The surface this nanobody covers is made of two helical stretches and the loops beside them, mixing hydrophobic and aromatic side chains with charged ones. It belongs to a methylated-DNA-[protein]-cysteine S-methyltransferase DNA binding domain-containing protein from Hyphomicrobiales. All structures and binding outcomes here come from computation, and none has been measured.

The target sequence is: MKSWTDRLNTPGVNGIRATPRTMGDVVEGQPMLVPTPRQVDDFIRTIPTGQSLSVRELRSGLARRHGADVTCPVTIGYHLRTVAEAANEDIERGMAIADVTPFWRVLDGKTPTTGRLSFGAAFVREQREREGLEP

The starting nanobody is: EVQLVESGGGLVQPGGSLRLSCVGSGRLDYYNSYGWYRQAPGQEPEFLARIIGFRKTEYADSVKGRFTISRDLAKSTVYLQMDYLKPEDTAVYYCNAYLTATGEEAWGQGTQVTVSS

Backbone model:
Amino acid sequence: MKSWTDRLNTPGVNGIRATPRTMGDVVEGQPMLVPTPRQVDDFIRTIPTGQSLSVRELRSGLARRHGADVTCPVTIGYHLRTVAEAANEDIERGMAIADVTPFWRVLDGKTPTTGRLSFGAAFVREQREREGLEP
Amino acid sequence: EVQLVESGGGLVQPGGSLRLSCVGSGRLDYYNSYGWYRQAPGQEPEFLARIIGFRKTEYADSVKGRFTISRDLAKSTVYLQMDYLKPEDTAVYYCNAYLTATGEEAWGQGTQVTVSS
Repeated sequence: MKSWTDRLNTPGVNGIRATPRTMGDVVEGQPMLVPTPRQVDDFIRTIPTGQSLSVRELRSGLARRHGADVTCPVTIGYHLRTVAEAANEDIERGMAIADVTPFWRVLDGKTPTTGRLSFGAAFVREQREREGLEP
Repeated sequence: EVQLVESGGGLVQPGGSLRLSCVGSGRLDYYNSYGWYRQAPGQEPEFLARIIGFRKTEYADSVKGRFTISRDLAKSTVYLQMDYLKPEDTAVYYCNAYLTATGEEAWGQGTQVTVSS
């Protein structure tokens, strides 16, 4: 059985490849990043207190950081969940709330991933409110 | 350093309810666990309830089903809802913030709850 922390540290299928077909905001042939969960986590850790990124802005930043044109719109959602659930495991292991990956600076009340969190959406709203972000 | 201040205590009849609040200054997010304890005169301190992380809760058997802990980090506040109060619940109630990895903690100064007919 894999914990969320183990999933966070397991790369899975990743790398830059040509977008196989146009879908959503990605266009066939564009160099597309399929990120690891760790890459997503590391990027979120760079977002300062009181600032936030939309999922689209996160995807743009990840693509730019890793030399791609776009980031896969499907895998980003799975990895956002992995990051948030691993942060919950870190807190349960004794880490201070202030020290976990600040996933609430990307996830908000409207982000579909927020609705899937095992610990519920209320924490995301609370943390965003504490930082002066829209819930 | 977090300062914790409890409120909401008072005199209540048996069977009644009270809601305690614990307001923390500033850095409540430097902890991962928040809880309530009580101490009656001449007794050892008694653990009542804690919330760990985002939503995990633990309760002492003596209060399970009657007391509910909750938290609102945006307001830097931890709550204890106490229902079906009994004279045995008479005590000073203390709020605690705790960092499990280091054992670092902060305590409030307490609020008196008296359950008396």

Residues are numbered sequentially along each chain, without an antibody numbering scheme. At the start, the binder's CDR1 lies along target residues Gly94 to Ala98, its CDR2 reaches toward Ile91, Phe119 and Phe123, and its CDR3 touches Gly94 and Ala96. Each step mutates the incumbent, the best design so far, and is compared with it.

We begin with leucine 28 to isoleucine, at a CDR1 position that has no lasting contact with the target. Predicted binding is far weaker, and the model cannot place the binder with confidence. Contacts do not explain this, though branching closer to the backbone may disturb the loop's shape. Leu28 stays.

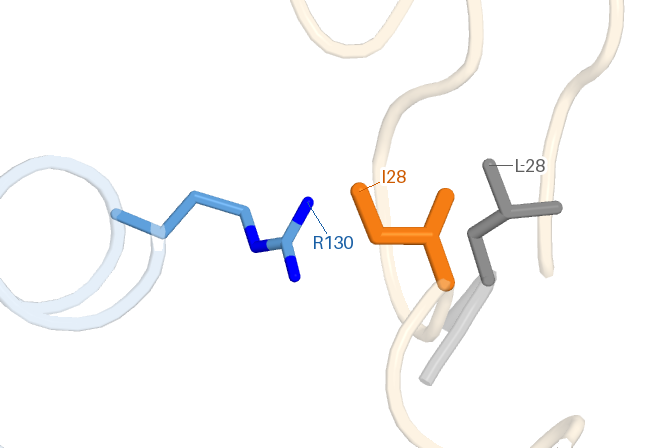
Leucine 28 to isoleucine near target Arg130, with the old side chain in gray, the new one in orange and target residues in blue. Each close-up shows one of several predicted models, with close polar atoms joined by dashes; the description keeps to bonds found in a majority of the models.

Next, aspartate 29 to leucine comes with serine 33 to asparagine, both in CDR1. Asp29 forms backbone hydrogen bonds with the target's Ile97 and Ala98, rests against both, and makes a salt bridge to Arg130. Ser33 has no consistent contact. The calculation strongly disfavors the pair, and no reliable pose emerges. Leucine cannot form the salt bridge, a plausible cost, but either mutation could be responsible. Neither is kept.

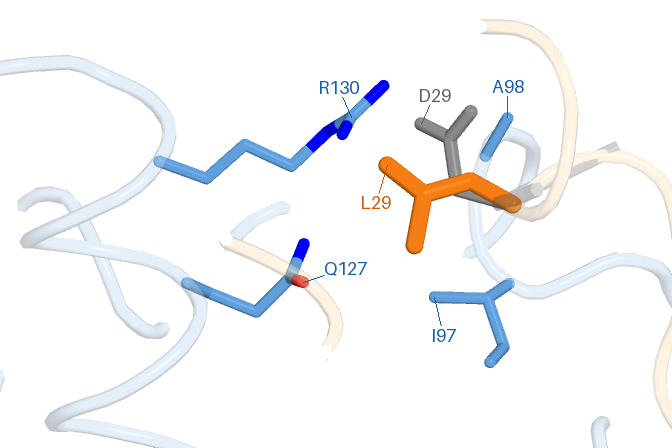
Aspartate 29 to leucine, with target Ile97, Ala98, Gln127 and Arg130.

In CDR2, phenylalanine 54 to tyrosine alters a residue nestled among the target's Ala87, Asn88, Ile91, Phe103, Phe119 and Phe123. The mutation is expected to hurt, and it is dropped. Tyrosine touches only Phe119, Ala122 and Phe123, while the binder's Tyr30, Tyr31 and Tyr34 lose contacts with the target. The largely hydrophobic pocket probably accommodates the added hydroxyl poorly, displacing the ring and unsettling CDR1.

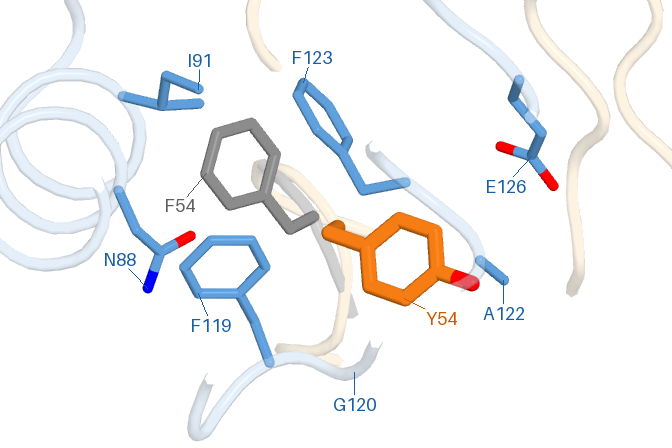
Phenylalanine 54 to tyrosine, with target residues including Ile91, Phe119, Ala122 and Phe123.

Phenylalanine 54 to leucine replaces the same pocket-filling ring with a smaller aliphatic group. Predicted binding is stronger, and this becomes the incumbent. Leucine keeps contact with target Asn88, Ile91, Phe119 and Phe123, exchanges Ala87 and Phe103 for Ile97, and gains a hydrogen bond from its backbone to Asn88. A compact hydrophobic side chain seems to let the loop settle where that bond can form.

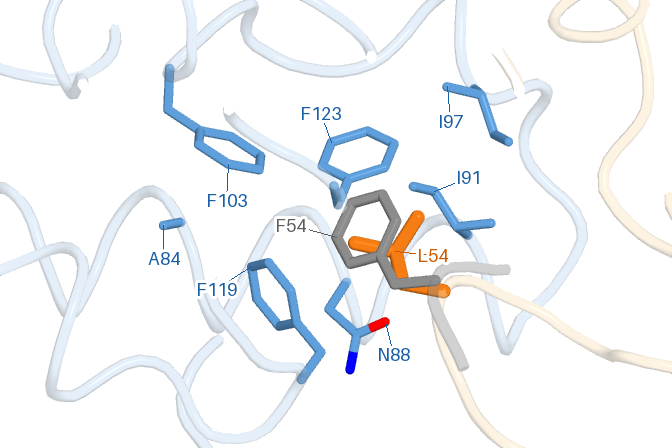
Phenylalanine 54 to leucine, with target residues including Asn88, Ile91, Ile97, Phe119 and Phe123.

Back in CDR1, tyrosine 31 to phenylalanine is paired with tyrosine 34 to histidine. Tyr31 makes a backbone hydrogen bond with target Ile97, and Tyr34 leans on that same residue. The pair is superior by the score, so both are carried forward. Phe31 preserves the hydrogen bond, His34 only grazes Ile97, and the binder's Thr100 now meets target Gly94. A smaller ring at 34 may help CDR3 approach, although this step alone cannot divide the credit.

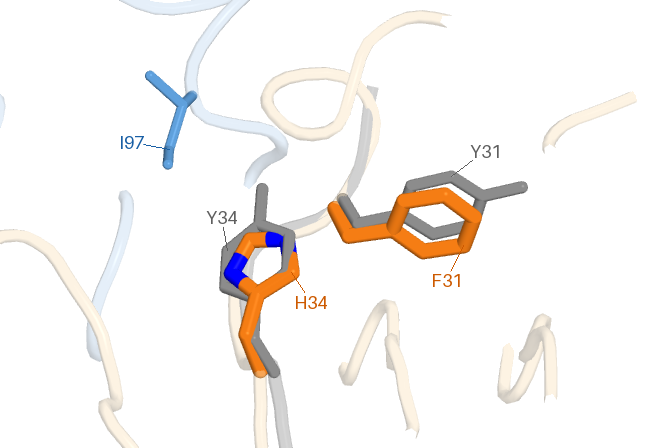
Tyrosine 31 to phenylalanine and tyrosine 34 to histidine, beside target Ile97.

Aspartate 29 to isoleucine now joins glycine 53 to asparagine. Asp29 still holds target Ile97, Ala98 and Arg130, while Gly53 in CDR2 brushes Asn88, Ile91 and Glu92. These mutations are predicted to weaken binding greatly, and the binder's position becomes uncertain. Both the missing charge and a new side chain where glycine sat close to the helix are possible causes. The incumbent stands.

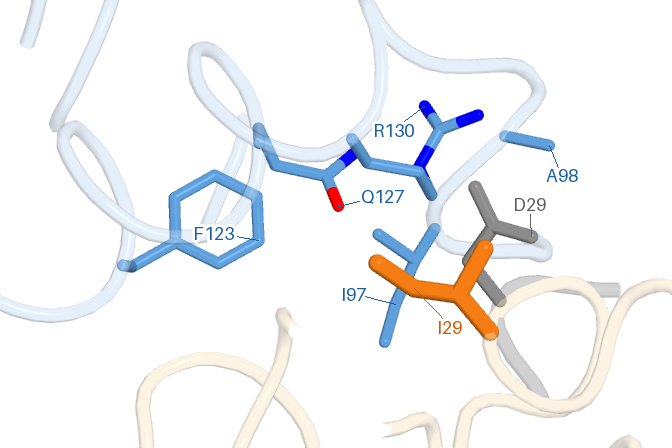
Aspartate 29 to isoleucine, with the variant overlaid on the earlier pose near target Ile97, Ala98 and Arg130.

The following step combines arginine 27 to tyrosine and arginine 55 to tyrosine. Arg27 in CDR1 sits near the like charge of target Arg130. Arg55 in CDR2 hydrogen bonds to the backbone of target Ser118 and lies against Phe119. The variant is far inferior by the score and is set aside. Tyr27 skims Arg130, and Tyr55 retains only the Phe119 contact. Binder Lys56 gains a salt bridge with target Glu92, but Leu54 loses its bond to Asn88, and binder Asn32 and Asp72 lose packing on Ile91 and Glu126. These wider losses may outweigh any relief of charge repulsion.

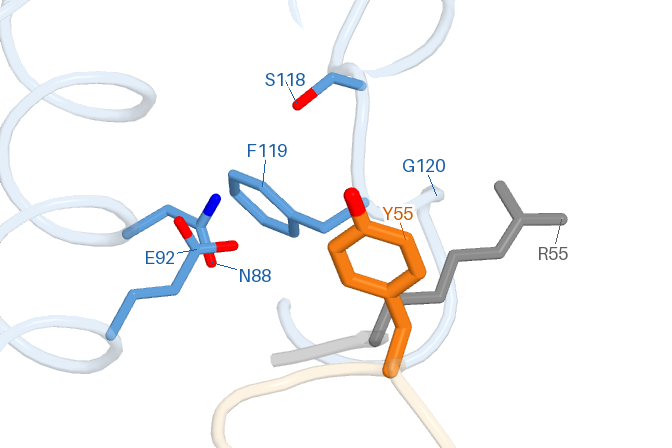
Arginine 55 to tyrosine, with target residues including Ser118 and Phe119.

Histidine 34 to tyrosine restores the starting residue where histidine makes only glancing contact with target Ile97. Predicted binding is weaker, so His34 remains. Tyrosine presses on Ile97 again, but binder Asn32 loses its packing on target Ile91, and Thr100 leaves Gly94. This isolates a benefit of histidine and suggests that the larger ring gains its own contact at its neighbors' expense.

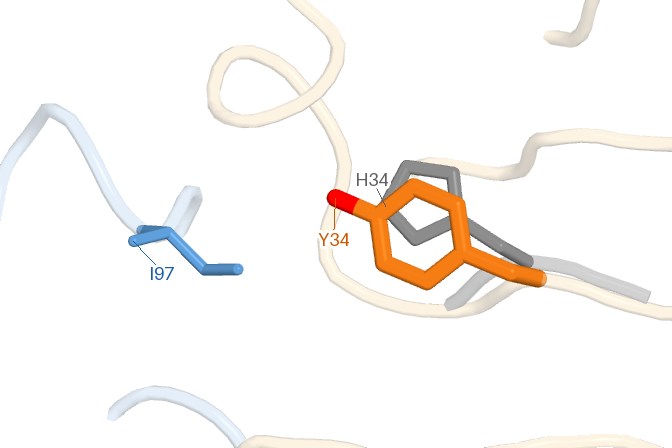
Histidine 34 to tyrosine, beside target Ile97.

Then come aspartate 29 to isoleucine, phenylalanine 31 to tyrosine and leucine 54 to tyrosine together. The old residues supply the salt bridge to target Arg130, backbone bonds along Ile97 and Ala98, and the pocket contacts around Ile91. The combination is expected to hurt badly and is discarded. Ile29 keeps its backbone bonds but has no salt bridge, Tyr31 loses its bond to Ile97, and Tyr54 reaches only Phe119 and Phe123. Tyrosine at 54 was already disfavored alone, so it probably contributes.

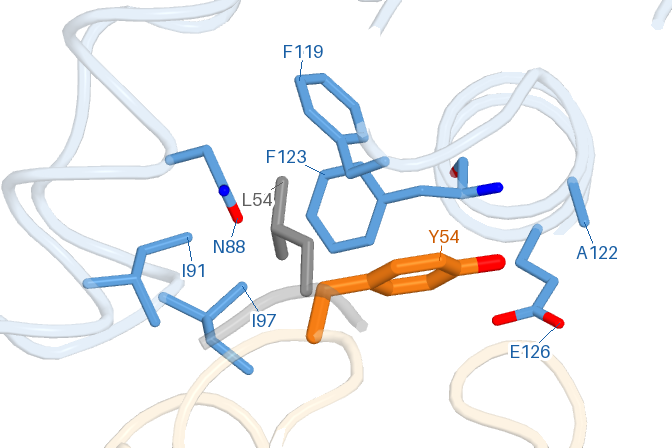
Leucine 54 to tyrosine, with target residues including Asn88, Ile91, Phe119 and Phe123.

Another step groups phenylalanine 31 to tyrosine, leucine 54 to phenylalanine and alanine 101 to arginine. Phe31 bonds to target Ile97, Leu54 occupies the pocket, and Ala101 in CDR3 rests on Gly94 with a backbone hydrogen bond. Predicted binding is much weaker, and nothing is retained. Tyr31 and Arg101 keep those backbone bonds, and the arginine adds a salt bridge to target Asp99. However, Phe54 lacks the bond to Asn88, and binder Asn32, Asp72 and Thr100 all lose packing. Reversing the earlier gain at 54 likely explains part of the drop.

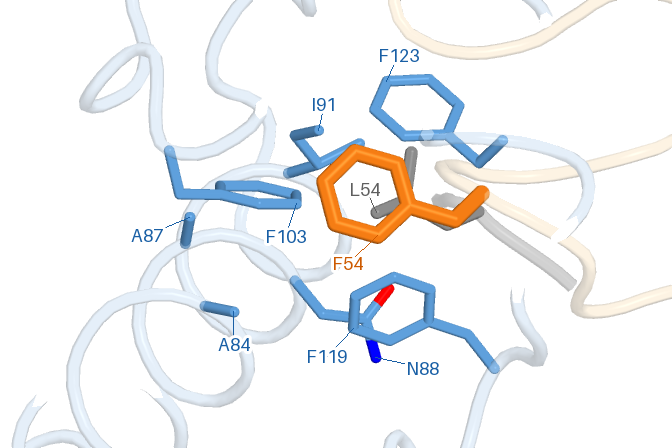
Leucine 54 to phenylalanine, with target residues including Ala87, Asn88, Ile91, Phe103, Phe119 and Phe123.

Phenylalanine 31 to leucine, arginine 55 to tyrosine and threonine 100 to asparagine involve every CDR. The old residues contact the target at Ile97, at Ser118 and Phe119, and at Gly94, respectively. This set is heavily disfavored by the calculation and is not adopted. With no dependable pose, there are no new contacts to interpret and no way to single out a cause.

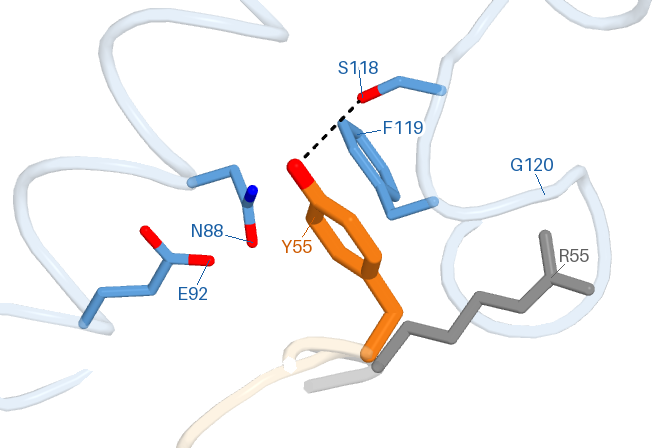
Arginine 55 to tyrosine, shown with target Asn88, Glu92, Ser118, Phe119 and Gly120.

Leucine 54 to isoleucine moves the branch point of the side chain that touches target Asn88, Ile91, Ile97, Phe119 and Phe123. Predicted binding is about the same, and the incumbent keeps leucine. Isoleucine preserves the backbone bond to Asn88 and the pocket contacts except Ile97, while binder Asp72 and Thr100 lose some packing. The pocket appears to accept either aliphatic shape.

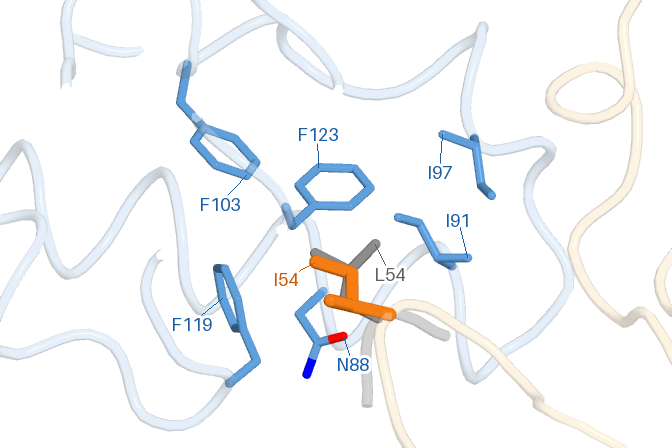
Leucine 54 to isoleucine, with target Asn88, Ile91, Ile97, Phe103, Phe119 and Phe123.

Histidine 34 to leucine puts a hydrophobic side chain in place of the ring that grazes target Ile97. It is predicted to weaken binding sharply, so histidine stays. Leucine finds no stable contact, binder Asp29 and Tyr30 lose packing on Ala98, and Phe31 loses its bond to Ile97. Position 34 may support the shape of CDR1, with a small polar ring doing so better than either tyrosine or leucine.

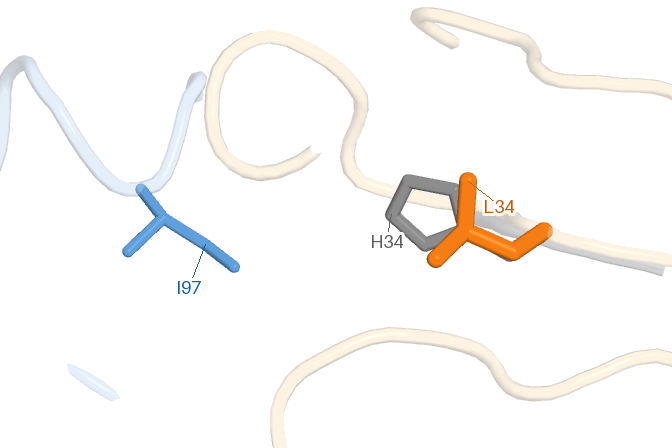
Histidine 34 to leucine, beside target Ile97.

Now phenylalanine 31 to tyrosine and leucine 54 to isoleucine accompany arginine 55 to serine. Phe31 bonds to target Ile97, Leu54 fills the pocket, and Arg55 contacts Ser118 and Phe119. The calculation favors this variant, and all its mutations enter the incumbent. Tyr31 and Ile54 maintain the backbone bonds to Ile97 and Asn88, while Ser55 touches Phe119 without bonding to Ser118. That bond is evidently dispensable, but the contacts do not explain the gain. Isoleucine alone made little difference, which points toward serine, tyrosine or the combination.

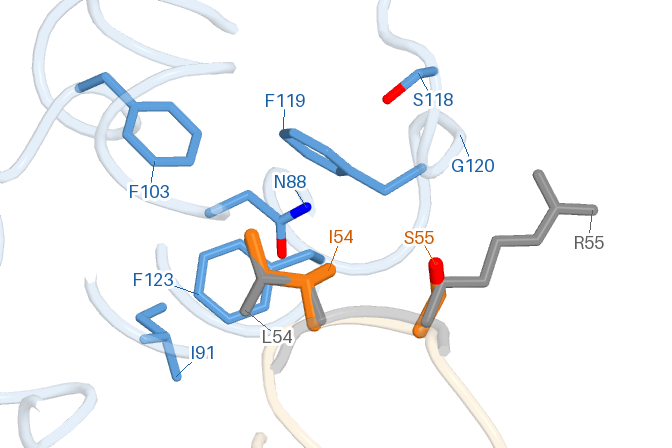
Leucine 54 to isoleucine and arginine 55 to serine, with target residues including Asn88, Ile91, Ser118, Phe119 and Phe123.

Lysine 56 to tyrosine is tried with alanine 101 to serine. Lys56 in CDR2 lies against target Glu92, and Ala101 has its backbone bond to Gly94. The result is inferior by the score, and both are dropped. Tyr56 scarcely reaches Glu92, while Ser101 still touches Gly94 and hydrogen bonds to its backbone. Removing a positive charge beside the glutamate may be the cost, though the mutations are not separated.

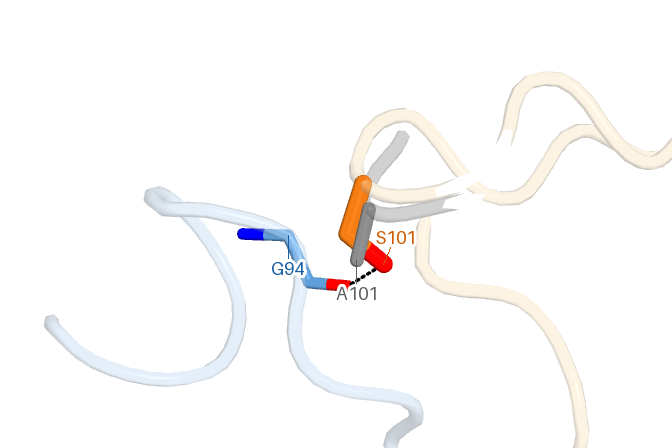
Alanine 101 to serine, beside target Gly94.

Tyrosine 31 to glutamine removes the ring from a residue whose backbone bonds to target Ile97. Predicted binding is far weaker, so tyrosine remains. The pose shifts: Gln31 moves onto Gly94, binder Tyr30 meets Ile97, Phe123 and Glu126, and Asp29 loses its backbone bonds to Ile97 and Ala98. An aromatic ring at 31 probably helps keep CDR1 aligned, even though the contact it makes is through the backbone.

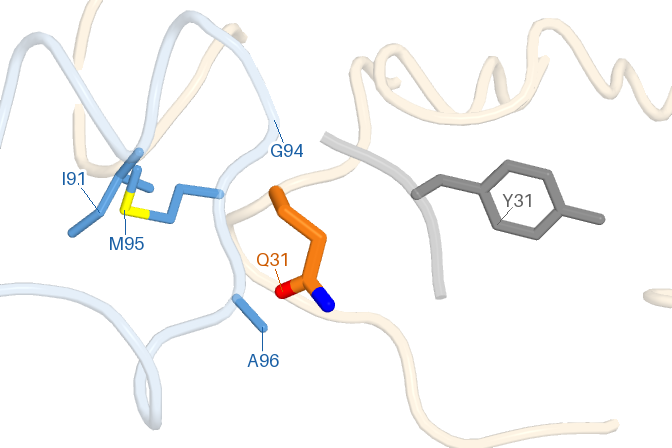
Tyrosine 31 to glutamine, with the old binder overlaid on the new pose near target Ile91, Gly94, Met95 and Ala96.

Aspartate 29 to threonine is combined with isoleucine 52 to arginine and isoleucine 54 to lysine. Asp29 pairs with target Arg130, Ile52 in CDR2 rests on Glu92, and Ile54 sits in the pocket. These mutations are expected to hurt severely, and no trustworthy pose is found. Losing the salt bridge and putting a charge into a hydrophobic pocket are both plausible causes. The incumbent is unchanged.

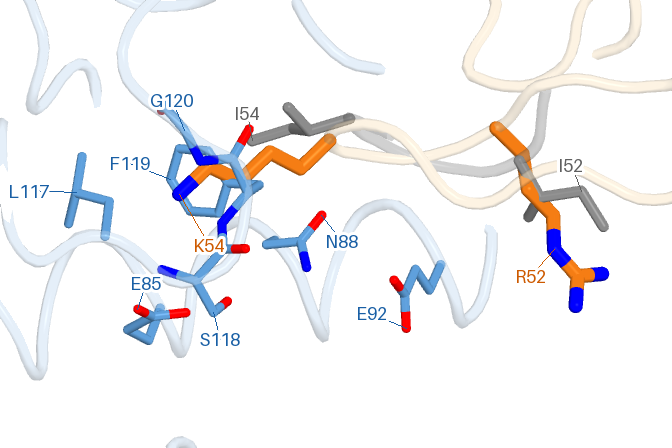
Isoleucine 54 to lysine and isoleucine 52 to arginine, with the variant overlaid on the earlier pose near target Glu85, Asn88, Glu92 and Phe119.

The best design overall therefore differs from the start by tyrosine 34 to histidine, phenylalanine 54 to isoleucine and arginine 55 to serine, with position 31 back at tyrosine. It is far superior to the start by the score, and its interface is predicted with confidence.

Its sequence is: EVQLVESGGGLVQPGGSLRLSCVGSGRLDYYNSHGWYRQAPGQEPEFLARIIGISKTEYADSVKGRFTISRDLAKSTVYLQMDYLKPEDTAVYYCNAYLTATGEEAWGQGTQVTVSS

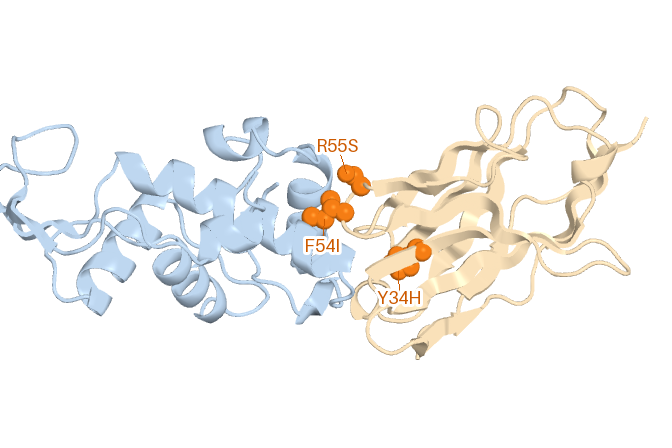
The whole final complex, with the target in pale blue, the binder in pale orange and the side chains that differ from the start as orange spheres.

For this target, the predictions favor a compact hydrophobic residue at binder position 54, leucine or isoleucine, packed against target Ile91, Phe119 and Phe123 with its backbone bonded to Asn88. They also favor a CDR1 aligned with target Ile97 and Ala98, with leucine at 28, phenylalanine or tyrosine at 31, histidine at 34, and aspartate at 29 facing Arg130, although that aspartate is never replaced alone. Serine suits 55 in the best combination. Around this core, binder Ile52 and Lys56 meet target Glu92, framework residues 72 to 74 cover Phe123 and Glu126, and CDR3 rests on Gly94 and Ala96.

The predictions argue against aromatic rings at 54, isoleucine at 28, glutamine at 31, and leucine or tyrosine at 34. Tyrosine at 55 and lysine at 54 are suspect too, though seen only in combinations. Above all, they disfavor designs that gain a contact or salt bridge while loosening the backbone hydrogen bonds and packing around it.